# Shaping a minibinder against a Porphyromonadaceae acyltransferase

The target is a phospholipid/glycerol acyltransferase domain-containing protein from Porphyromonadaceae. Its site combines helices and loops from two distant parts of the chain, both rich in leucine and arginine.

Target sequence: MQEKQHIHIGEIIQRLSGRKLPQPLIRLLERLIHQDEINDILDRYGHLEGVDFMTALVGYFHVDIDWNGADRLPSDKRCLFVSNHPLGGLDGICLSHLIGSHYDSDVRYIVNDILFHLRPLRKIFVPVNTRGRQKRESIDRLQEALESDLPVISFPAGFCSRLIEGKVQDTPWKKSFVRQAYASKRDIVPLFFDGLNSTRFYRIERLRQLLGLKFNIGMALLPDEMFRSKGRHFRVFAGRPIPWQSLASAPRDTAEQALHIRSLVYDLSPSALKK

Starting binder, 94 residues: MRRKPTEEDYEEALRFIVELLRSDDEDDRETAFYAMLMVIQSFRLYGLNRELFERIAAILNRLQGGRDEEIVEALDDALESGDFEEFYRRLARR

Predicted structure:
């Protein structure tokens, strides 16, 4: 049972790419993603599920999170929480812990990351897969999550922040979250996650772009960035809830609404406030 | 979404790799190896030809001052054979 939760990066890549990688490259990837340590975590905490597992991870990494604006959160937990995505994994873990603890509730987390498809998190994760039969199942799971009474967490960029025009920031946000909030009658709670990956990560990401690579060995660096973040301090800033009714009555289209809400998120940043 | 890399793009990539290879930090050296694998992947994706490979190998050799000819040779061997295991071993051992 515990061994079936274990991850094996070589098998995952072979399944996704159809190619068998050389063993030394597989061993490099195993070190880079910290495969043995992840499997040890699953052995120790794999009996936990959902938010309880996320809380255990926060404890395991010894991260300290300063939650600013928690008093602005609605009493009704049935919201769509939207955030920038600077860390590409640990930020989602932290937000799941914070929101789940605040409401004493499980959560749903809209994600497009096969590497974080760990069995203890299967209930939380709502994959936004783009292919075949999994696309229909993902659409059904997304609808089920939005119709539930649970908090739903979304990262509208769909990928972690990158160095863009000299600043670490999200790629342009997809607009679907606006329609999802309106259709499910969920207020939007904007969140700003104040954190960065290492300079090395951003330099490698720039290199990927220069070399014209769409598909990405660089994603293997995200688990390494997470394990390098042990003991770090992060800050999360919650903004004023946006009533779902205001989305329907606005004259702007959903794309303009998504741009506006993204700007509200970044306006929560400590550096933005000092300007 | 990036178009085919230019010679200048590859030179920038190789300068970064050389910087990391010259570092005393083991993590930088591992990062250099990872970055070199990305260069190889790019060559494969964009239809590497022998002329382009030779130009890039010459840039790497020039940037290293000719001292790291083993790296250039290992890259050449790996691109011809497809055996990246040996490339990794040669680069990791120095």
């Amino acid at each position: 049972m515990q061994e079936k939760q274990h991850i094996h990066i070589g098998e995952i890549i072979q399944r996704l790419s159809g190619r068998k990688l050389p063993q030394p490259l597989i061993r490099l990837l195993e070190r880079l993603i910290h495969q043995d340590e992840i499997n040890d975590i699953l052995d120790r905490y794999g009996h936990l599920e959902g938010v309880d597992f996320m809380t255990a991870l926060v404890g395991y990494f010894h991260v300290d999170i300063d939650w600013n604006g928690a008093d602005r959160l609605p009493s009704d937990k049935r919201c769509l929480f939207v955030s920038n995505h600077p860390l590409g994994g640990l930020d989602g873990i932290c937000l799941s812990h914070l929101i789940g603890s605040h409401y004493d509730s499980d959560v749903r987390y809209i994600v497009n990351d096969i590497l974080f498809h760990l069995r203890p998190l299967r209930k939380i994760f709502v994959p936004v897969n783009t292919r075949g039969r999994q696309k229909r199942e993902s659409i059904d799971r997304l609808q089920e999550a939005l119709e539930s009474d649970l908090p739903v967490i979304s990262f509208p960029a769909g990928f972690c922040s990158r160095l863009i025009e000299g600043k670490v920031q999200d790629t342009p946000w997809k607009k679907s979250f606006v329609r999802q909030a309106y259709a499910s009658k969920r207020d939007i709670v904007p969140l700003f996650f104040d954190g960065l990956n290492s300079t090395r990560f951003y330099r490698i990401e720039r290199l990927r772009q220069l070399l014209g690579l769409k598909f990405n060995i660089g994603m293997a660096l995200l688990p390494d960035e997470m394990f390098r973040s042990k003991g770090r301090h992060f800050r999360v800033f919650a903004g004023r809830p946006i009533p779902w009714q205001s989305l329907a009555s606005a004259p702007r289209d959903t794309a303009e609404q998504a741009l506006h809400i993204r700007s509200l998120v970044y306006d929560l940043s400590p550096s933005a406030l000092k300007k | 979404m990036r178009r085919k890399p230019t010679e200048e793009d590859y030179e920038e990539a190789l300068r970064f790799i050389v910087e990391l290879l010259r570092s005393d930090d083991e993590d930088d050296r591992e990062t250099a190896f990872y970055a070199m694998l990305m260069v190889i992947q790019s060559f494969r994706l964009y239809g590497l030809n022998r002329e382009l490979f030779e130009r890039i190998a010459a840039i790497l050799n020039r940037l290293q001052g000719g001292r790291d000819e083993e790296i250039v040779e290992a890259l050449d061997d790996a691109l011809e054979s497809g055996d990246f295991e040996e490339f990794y071993r040669r680069l990791a051992r120095r």

Structures and outcomes here are computed, so effects on binding are plausible estimates rather than measurements. The binder initially meets the target mainly through helices 1 and 2. Each mutant is made from, and compared with, the best design so far.

## 1. P5A, A13D, R89Q

What happens with P5A, A13D and R89Q? The predicted loss is large, and no reliable pose emerges. The binder's Pro5 and Ala13 originally touch target Leu211, with Ala13 also meeting Leu207. Burying aspartate's charge among leucines is the likeliest problem.

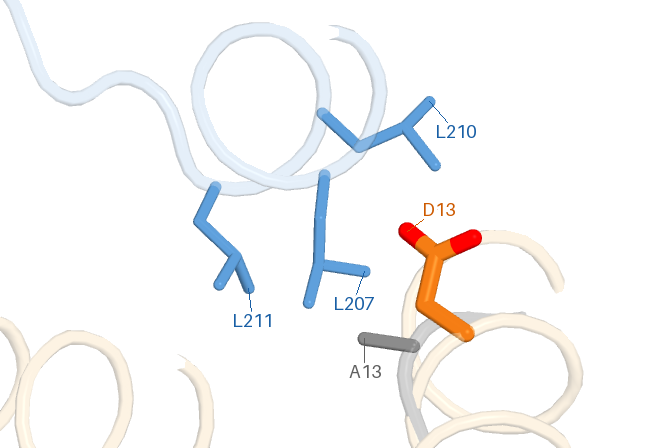
A13D overlaid on the earlier pose, with the old side chain gray, the new orange, and target Leu207, Leu210 and Leu211 blue. Here and below, any dashes link polar atoms that lie close in one sampled model; the text follows the consensus of the predictions, so the two can differ.

## 2. D27I, Q41L, Y88I

How do D27I, Q41L and Y88I fare? The calculation is indifferent. In a shifted pose, binder position 27 trades a salt bridge with target Arg228 for contact with Asp224, while binder Leu41 only grazes target Leu213.

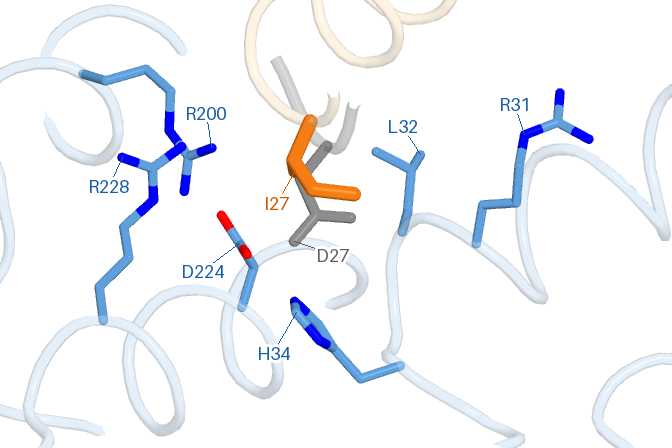
D27I near target Asp224 and Arg228, with the old binder overlaid on the new pose.

## 3. R3L, Y10Q, L37V

What follows from R3L, Y10Q and L37V? This mutant is disfavored by the calculation. Binder Val37 reaches target Ile217, but glutamine at position 10 gives up the tyrosine's contact with target Leu211, probably loosening helix 1.

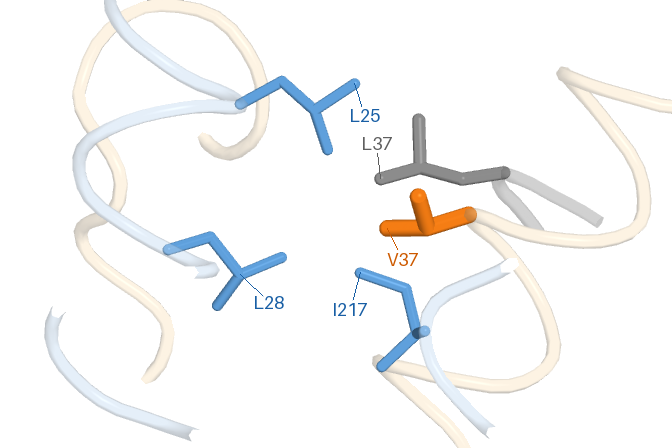
L37V with target Leu25, Leu28 and Ile217.

## 4. D27Q, Y34F

What do D27Q and Y34F do in helix 2? They bring a predicted gain and are carried forward. Binder Gln27 hydrogen-bonds to the backbone of target Arg31, while binder Asp25 takes over the salt bridge to Arg228. Without the hydroxyl, the ring at 34 keeps target Leu32 and Leu221 and adds Ile217 and Ala220, plausibly suiting this oily patch better. Either substitution could be responsible.

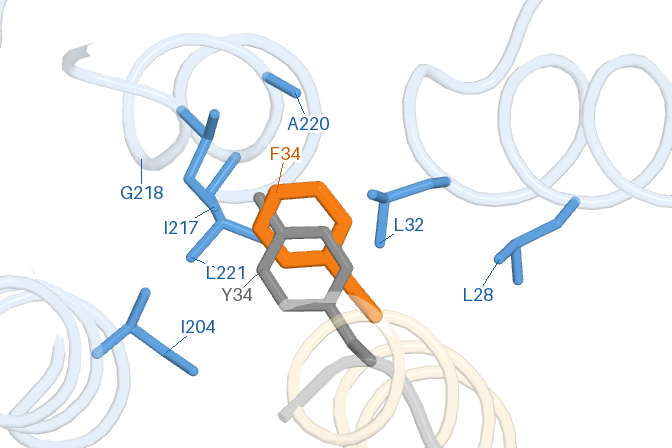
Y34F among target Leu32, Ile217, Ala220 and Leu221.

## 5. E12D, E26L, F33L

Do E12D, E26L and F33L matter? The prediction stays about level, and they are not kept. Binder Asp12, shorter than glutamate, loses the salt bridge to target Arg206, suggesting that this bridge is dispensable. Leucine at 33 preserves the nonpolar contact with target Leu28.

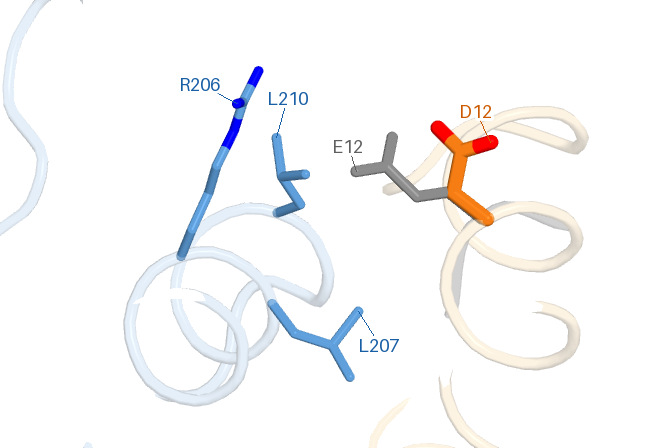
E12D beside target Arg206, Leu207 and Leu210.

## 6. E12S, D25Y, M38H

Where do E12S, D25Y and M38H lead? The result is a predicted loss. Binder Met38 nestles among nonpolar target residues, and the more rigid, polar histidine misses Ile204 and Leu211. Salt bridges from binder positions 12 and 25 also vanish, so the cost may be shared.

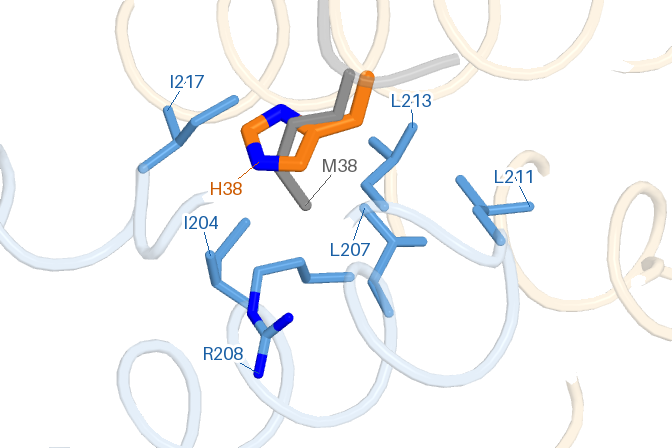
M38H among target Ile204, Leu207, Leu211 and Leu213.

## 7. F16Y, E30N, D76S

What about F16Y, E30N and D76S? The calculation favors them, making this the best design so far. Binder Tyr16 still lies against target Arg203, Ile204 and Leu207, while position 30 surrenders its salt bridge to target Arg31. The benefit may be indirect, as binder Gln27 adds hydrogen bonds to target Asp224 and the Leu32 backbone.

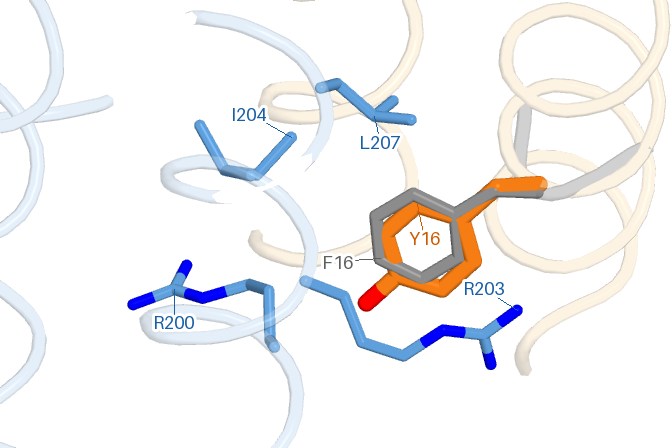
F16Y with target Arg200, Arg203, Ile204 and Leu207.

## 8. D9L, A13F, L20F

How does helix 1 respond to D9L, A13F and L20F? A large predicted loss follows. All three new side chains touch the target, yet binder Glu12 loses target Arg206 and Leu210, and binder Thr31 loses Ile204. A ring replacing the small Ala13 may wedge the helices apart.

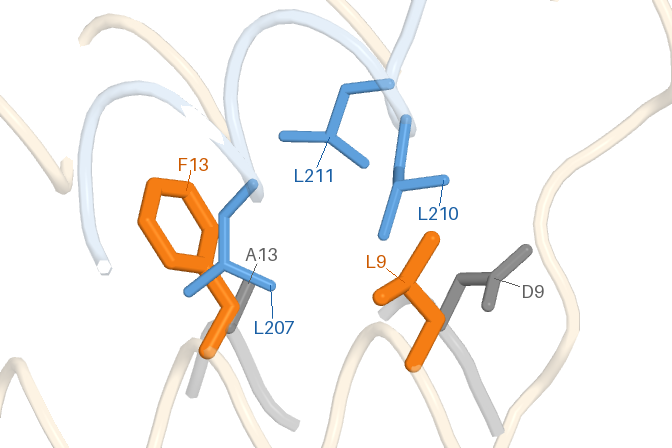
A13F and D9L with target Leu207, Leu210 and Leu211.

## 9. Y16S, E85R

What is the effect of Y16S and E85R? The pair is disfavored by the calculation. Serine at binder position 16 keeps target Leu207 but seems too small to cover Arg203 and Ile204. In helix 5, position 85 also lets go of target Pro22.

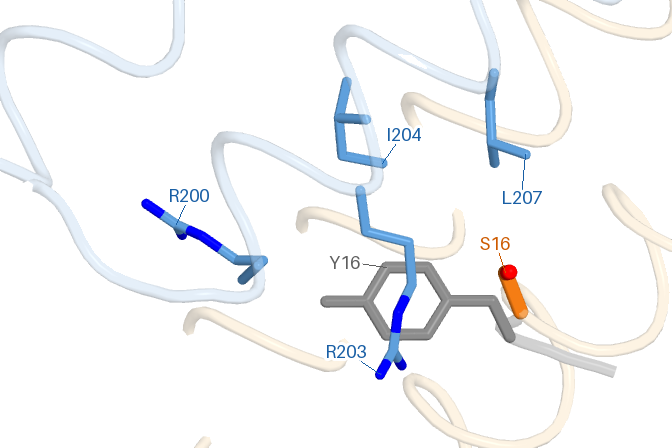
Y16S with target Arg203, Ile204 and Leu207.

## 10. A35I, L37F, F53R

How do A35I, L37F and F53R compare? They yield a predicted gain and are retained. Two marginal helix 2 contacts become fuller: binder Ile35 rests on target Ile204 and Leu207, and binder Phe37 on target Pro24, Leu25 and Leu28. The larger nonpolar side chains probably fill spare room. Binder Arg53 has no lasting target contact.

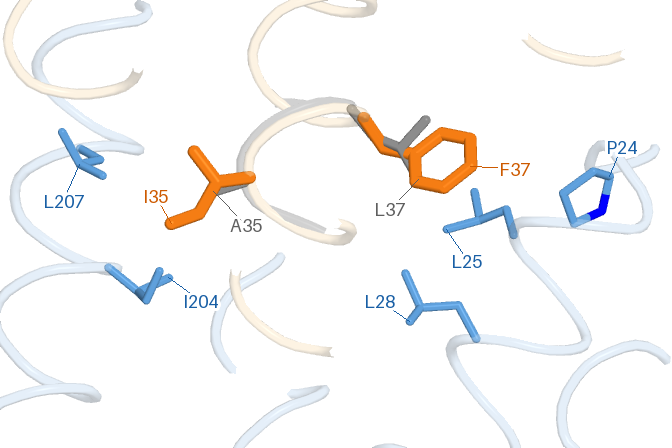
L37F and A35I with target Pro24, Leu25, Leu28, Ile204 and Leu207.

## 11. R2F, E12Q, A13Y

What comes of R2F, E12Q and A13Y? The calculation strongly disfavors them. Binder Tyr13 touches target Leu207, but binder Tyr16 and Met38 both lose that leucine, again suggesting crowding. Neutral glutamine at 12 also drops the salt bridge to target Arg206.

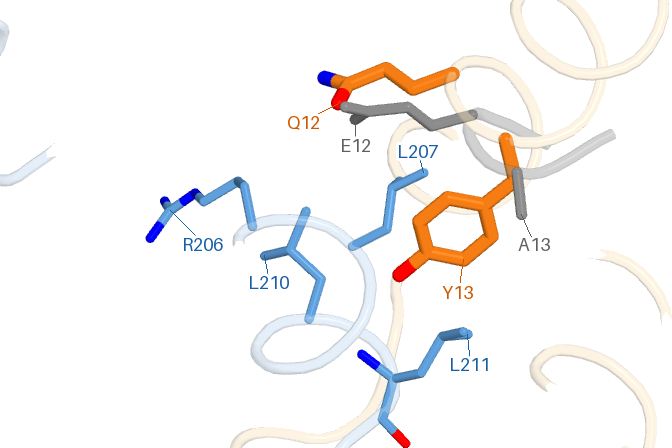
A13Y and E12Q with target Arg206, Leu207 and Leu210.

## 12. A13I, F33Y, F34N

And with A13I, F33Y and F34N? There is a predicted loss, and the binder docks differently. Its residue 34 leaves target Leu29, Leu32 and Ile217 for Phe215, while residue 13 moves to target Pro24 and Leu25. Polar asparagine may remove an anchor, though the rearrangement obscures individual effects.

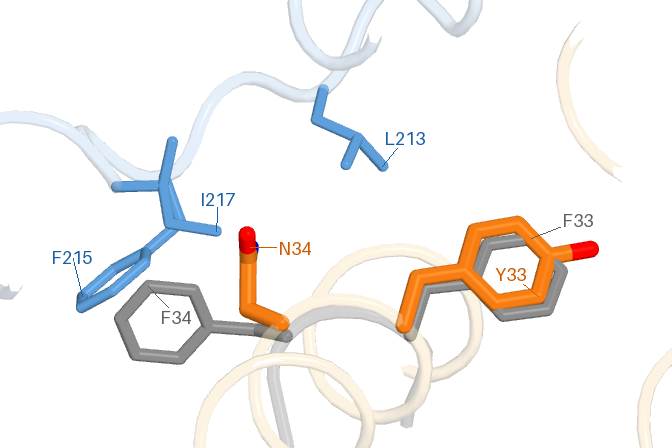
F34N and F33Y near target Leu213, Phe215 and Ile217, with the old binder overlaid on the new pose.

## 13. Y10E, V39I

Which way do Y10E and V39I move the design? They produce a large predicted loss. Binder Ile39 gains contact with target Leu211 and Leu213, but position 10 nearly releases Leu211. As with Y10Q, a polar side chain seems a poor replacement for the ring, although crowding by Ile39 could contribute.

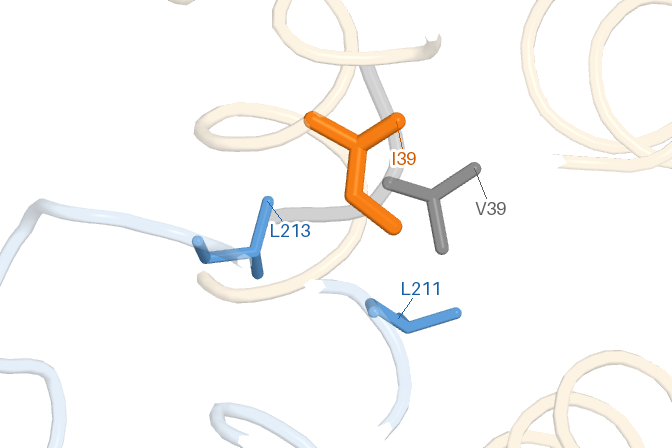
V39I beside target Leu211 and Leu213.

## 14. E19R, Q27I, F33M

What changes with E19R, Q27I and F33M? The calculation disfavors this mutant. Binder position 19 now presents a like charge to target Arg203, its former salt-bridge partner. Isoleucine at 27 cannot make glutamine's hydrogen bonds, a network that had not formed when D27I was first tried. Binder Met33 keeps target Leu28.

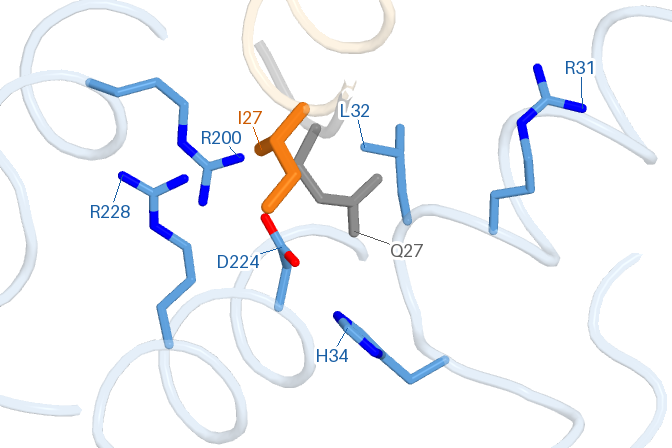
Q27I with target Arg31, Leu32, His34 and Asp224.

## 15. E12T, F34L, M38N

How do E12T, F34L and M38N turn out? They give a predicted loss. Binder Asn38, shorter and more polar than methionine, loses target Ile204, Leu207, Arg208 and Leu211, and binder Leu34 no longer reaches Leu29. This thinner packing probably matters more than the salt bridge lost at position 12.

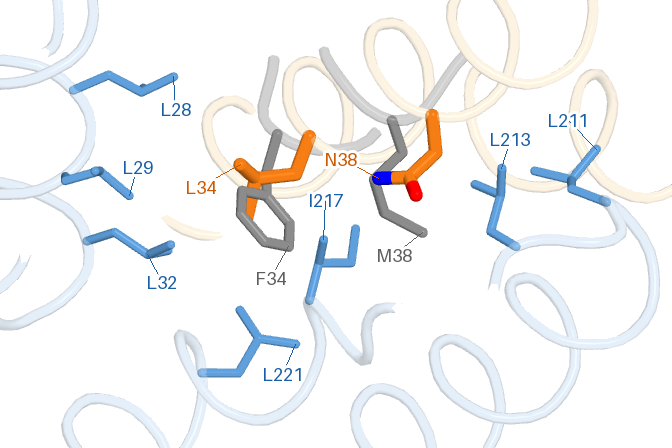
M38N and F34L with target Leu29, Leu32, Leu211, Leu213 and Ile217.

## 16. Q41E, N49P, S81T

What results from Q41E, N49P and S81T? They are favored by the calculation and kept. The contacts do not clearly explain why: binder Glu41 draws back from target Leu213, and the other two make no stable target contact. Elsewhere, binder Asp68 gains a salt bridge to target Arg31, though binder Arg67 brings a like charge nearby.

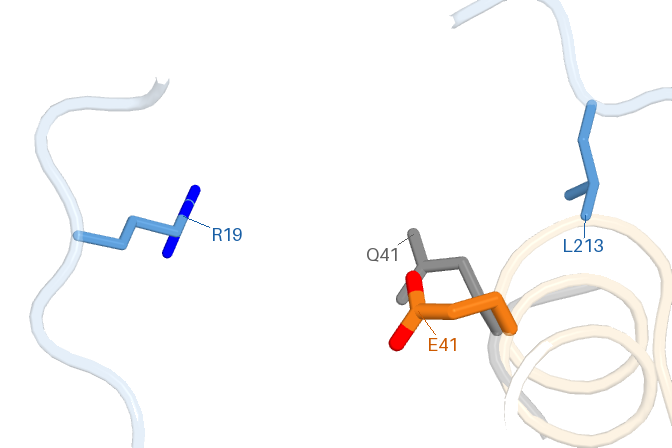
Q41E with target Arg19 and Leu213.

## What this target wants from a binder

Mutant 16 is the overall best, a large predicted gain over the start. It carries F16Y, D27Q, E30N, Y34F, A35I, L37F, Q41E, N49P, F53R, D76S and S81T.

Final sequence: MRRKPTEEDYEEALRYIVELLRSDDEQDRNTAFFIMFMVIESFRLYGLPRELRERIAAILNRLQGGRDEEIVEALSDALETGDFEEFYRRLARR

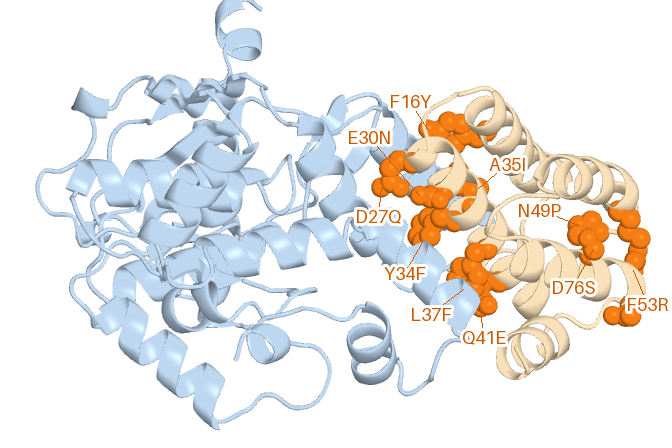
The final complex, with the target pale blue, the binder pale orange and the changed side chains as orange spheres.

Because substitutions come in groups, the preferences of single positions are inferences. The predictions favor a nonpolar core on binder helix 2: Phe34 against target Leu32, Ile217 and Leu221, Ile35 and Met38 against target Ile204 and Leu207, and Phe37 against target Leu25. On binder helix 1, they favor aromatic rings at 10 and 16 flanking a small Ala13.

Around this core, they favor matched polar groups, with binder Gln27 hydrogen-bonding to the target's His34, Asp224 and nearby backbone, and binder Glu19 pairing with target Arg203. Salt bridges from binder positions 12 and 30 appear expendable.

The predictions argue against bulk or charge at binder position 13, polar replacements for the rings at 10, 16 and 34 or the methionine at 38, and positive charge at 19.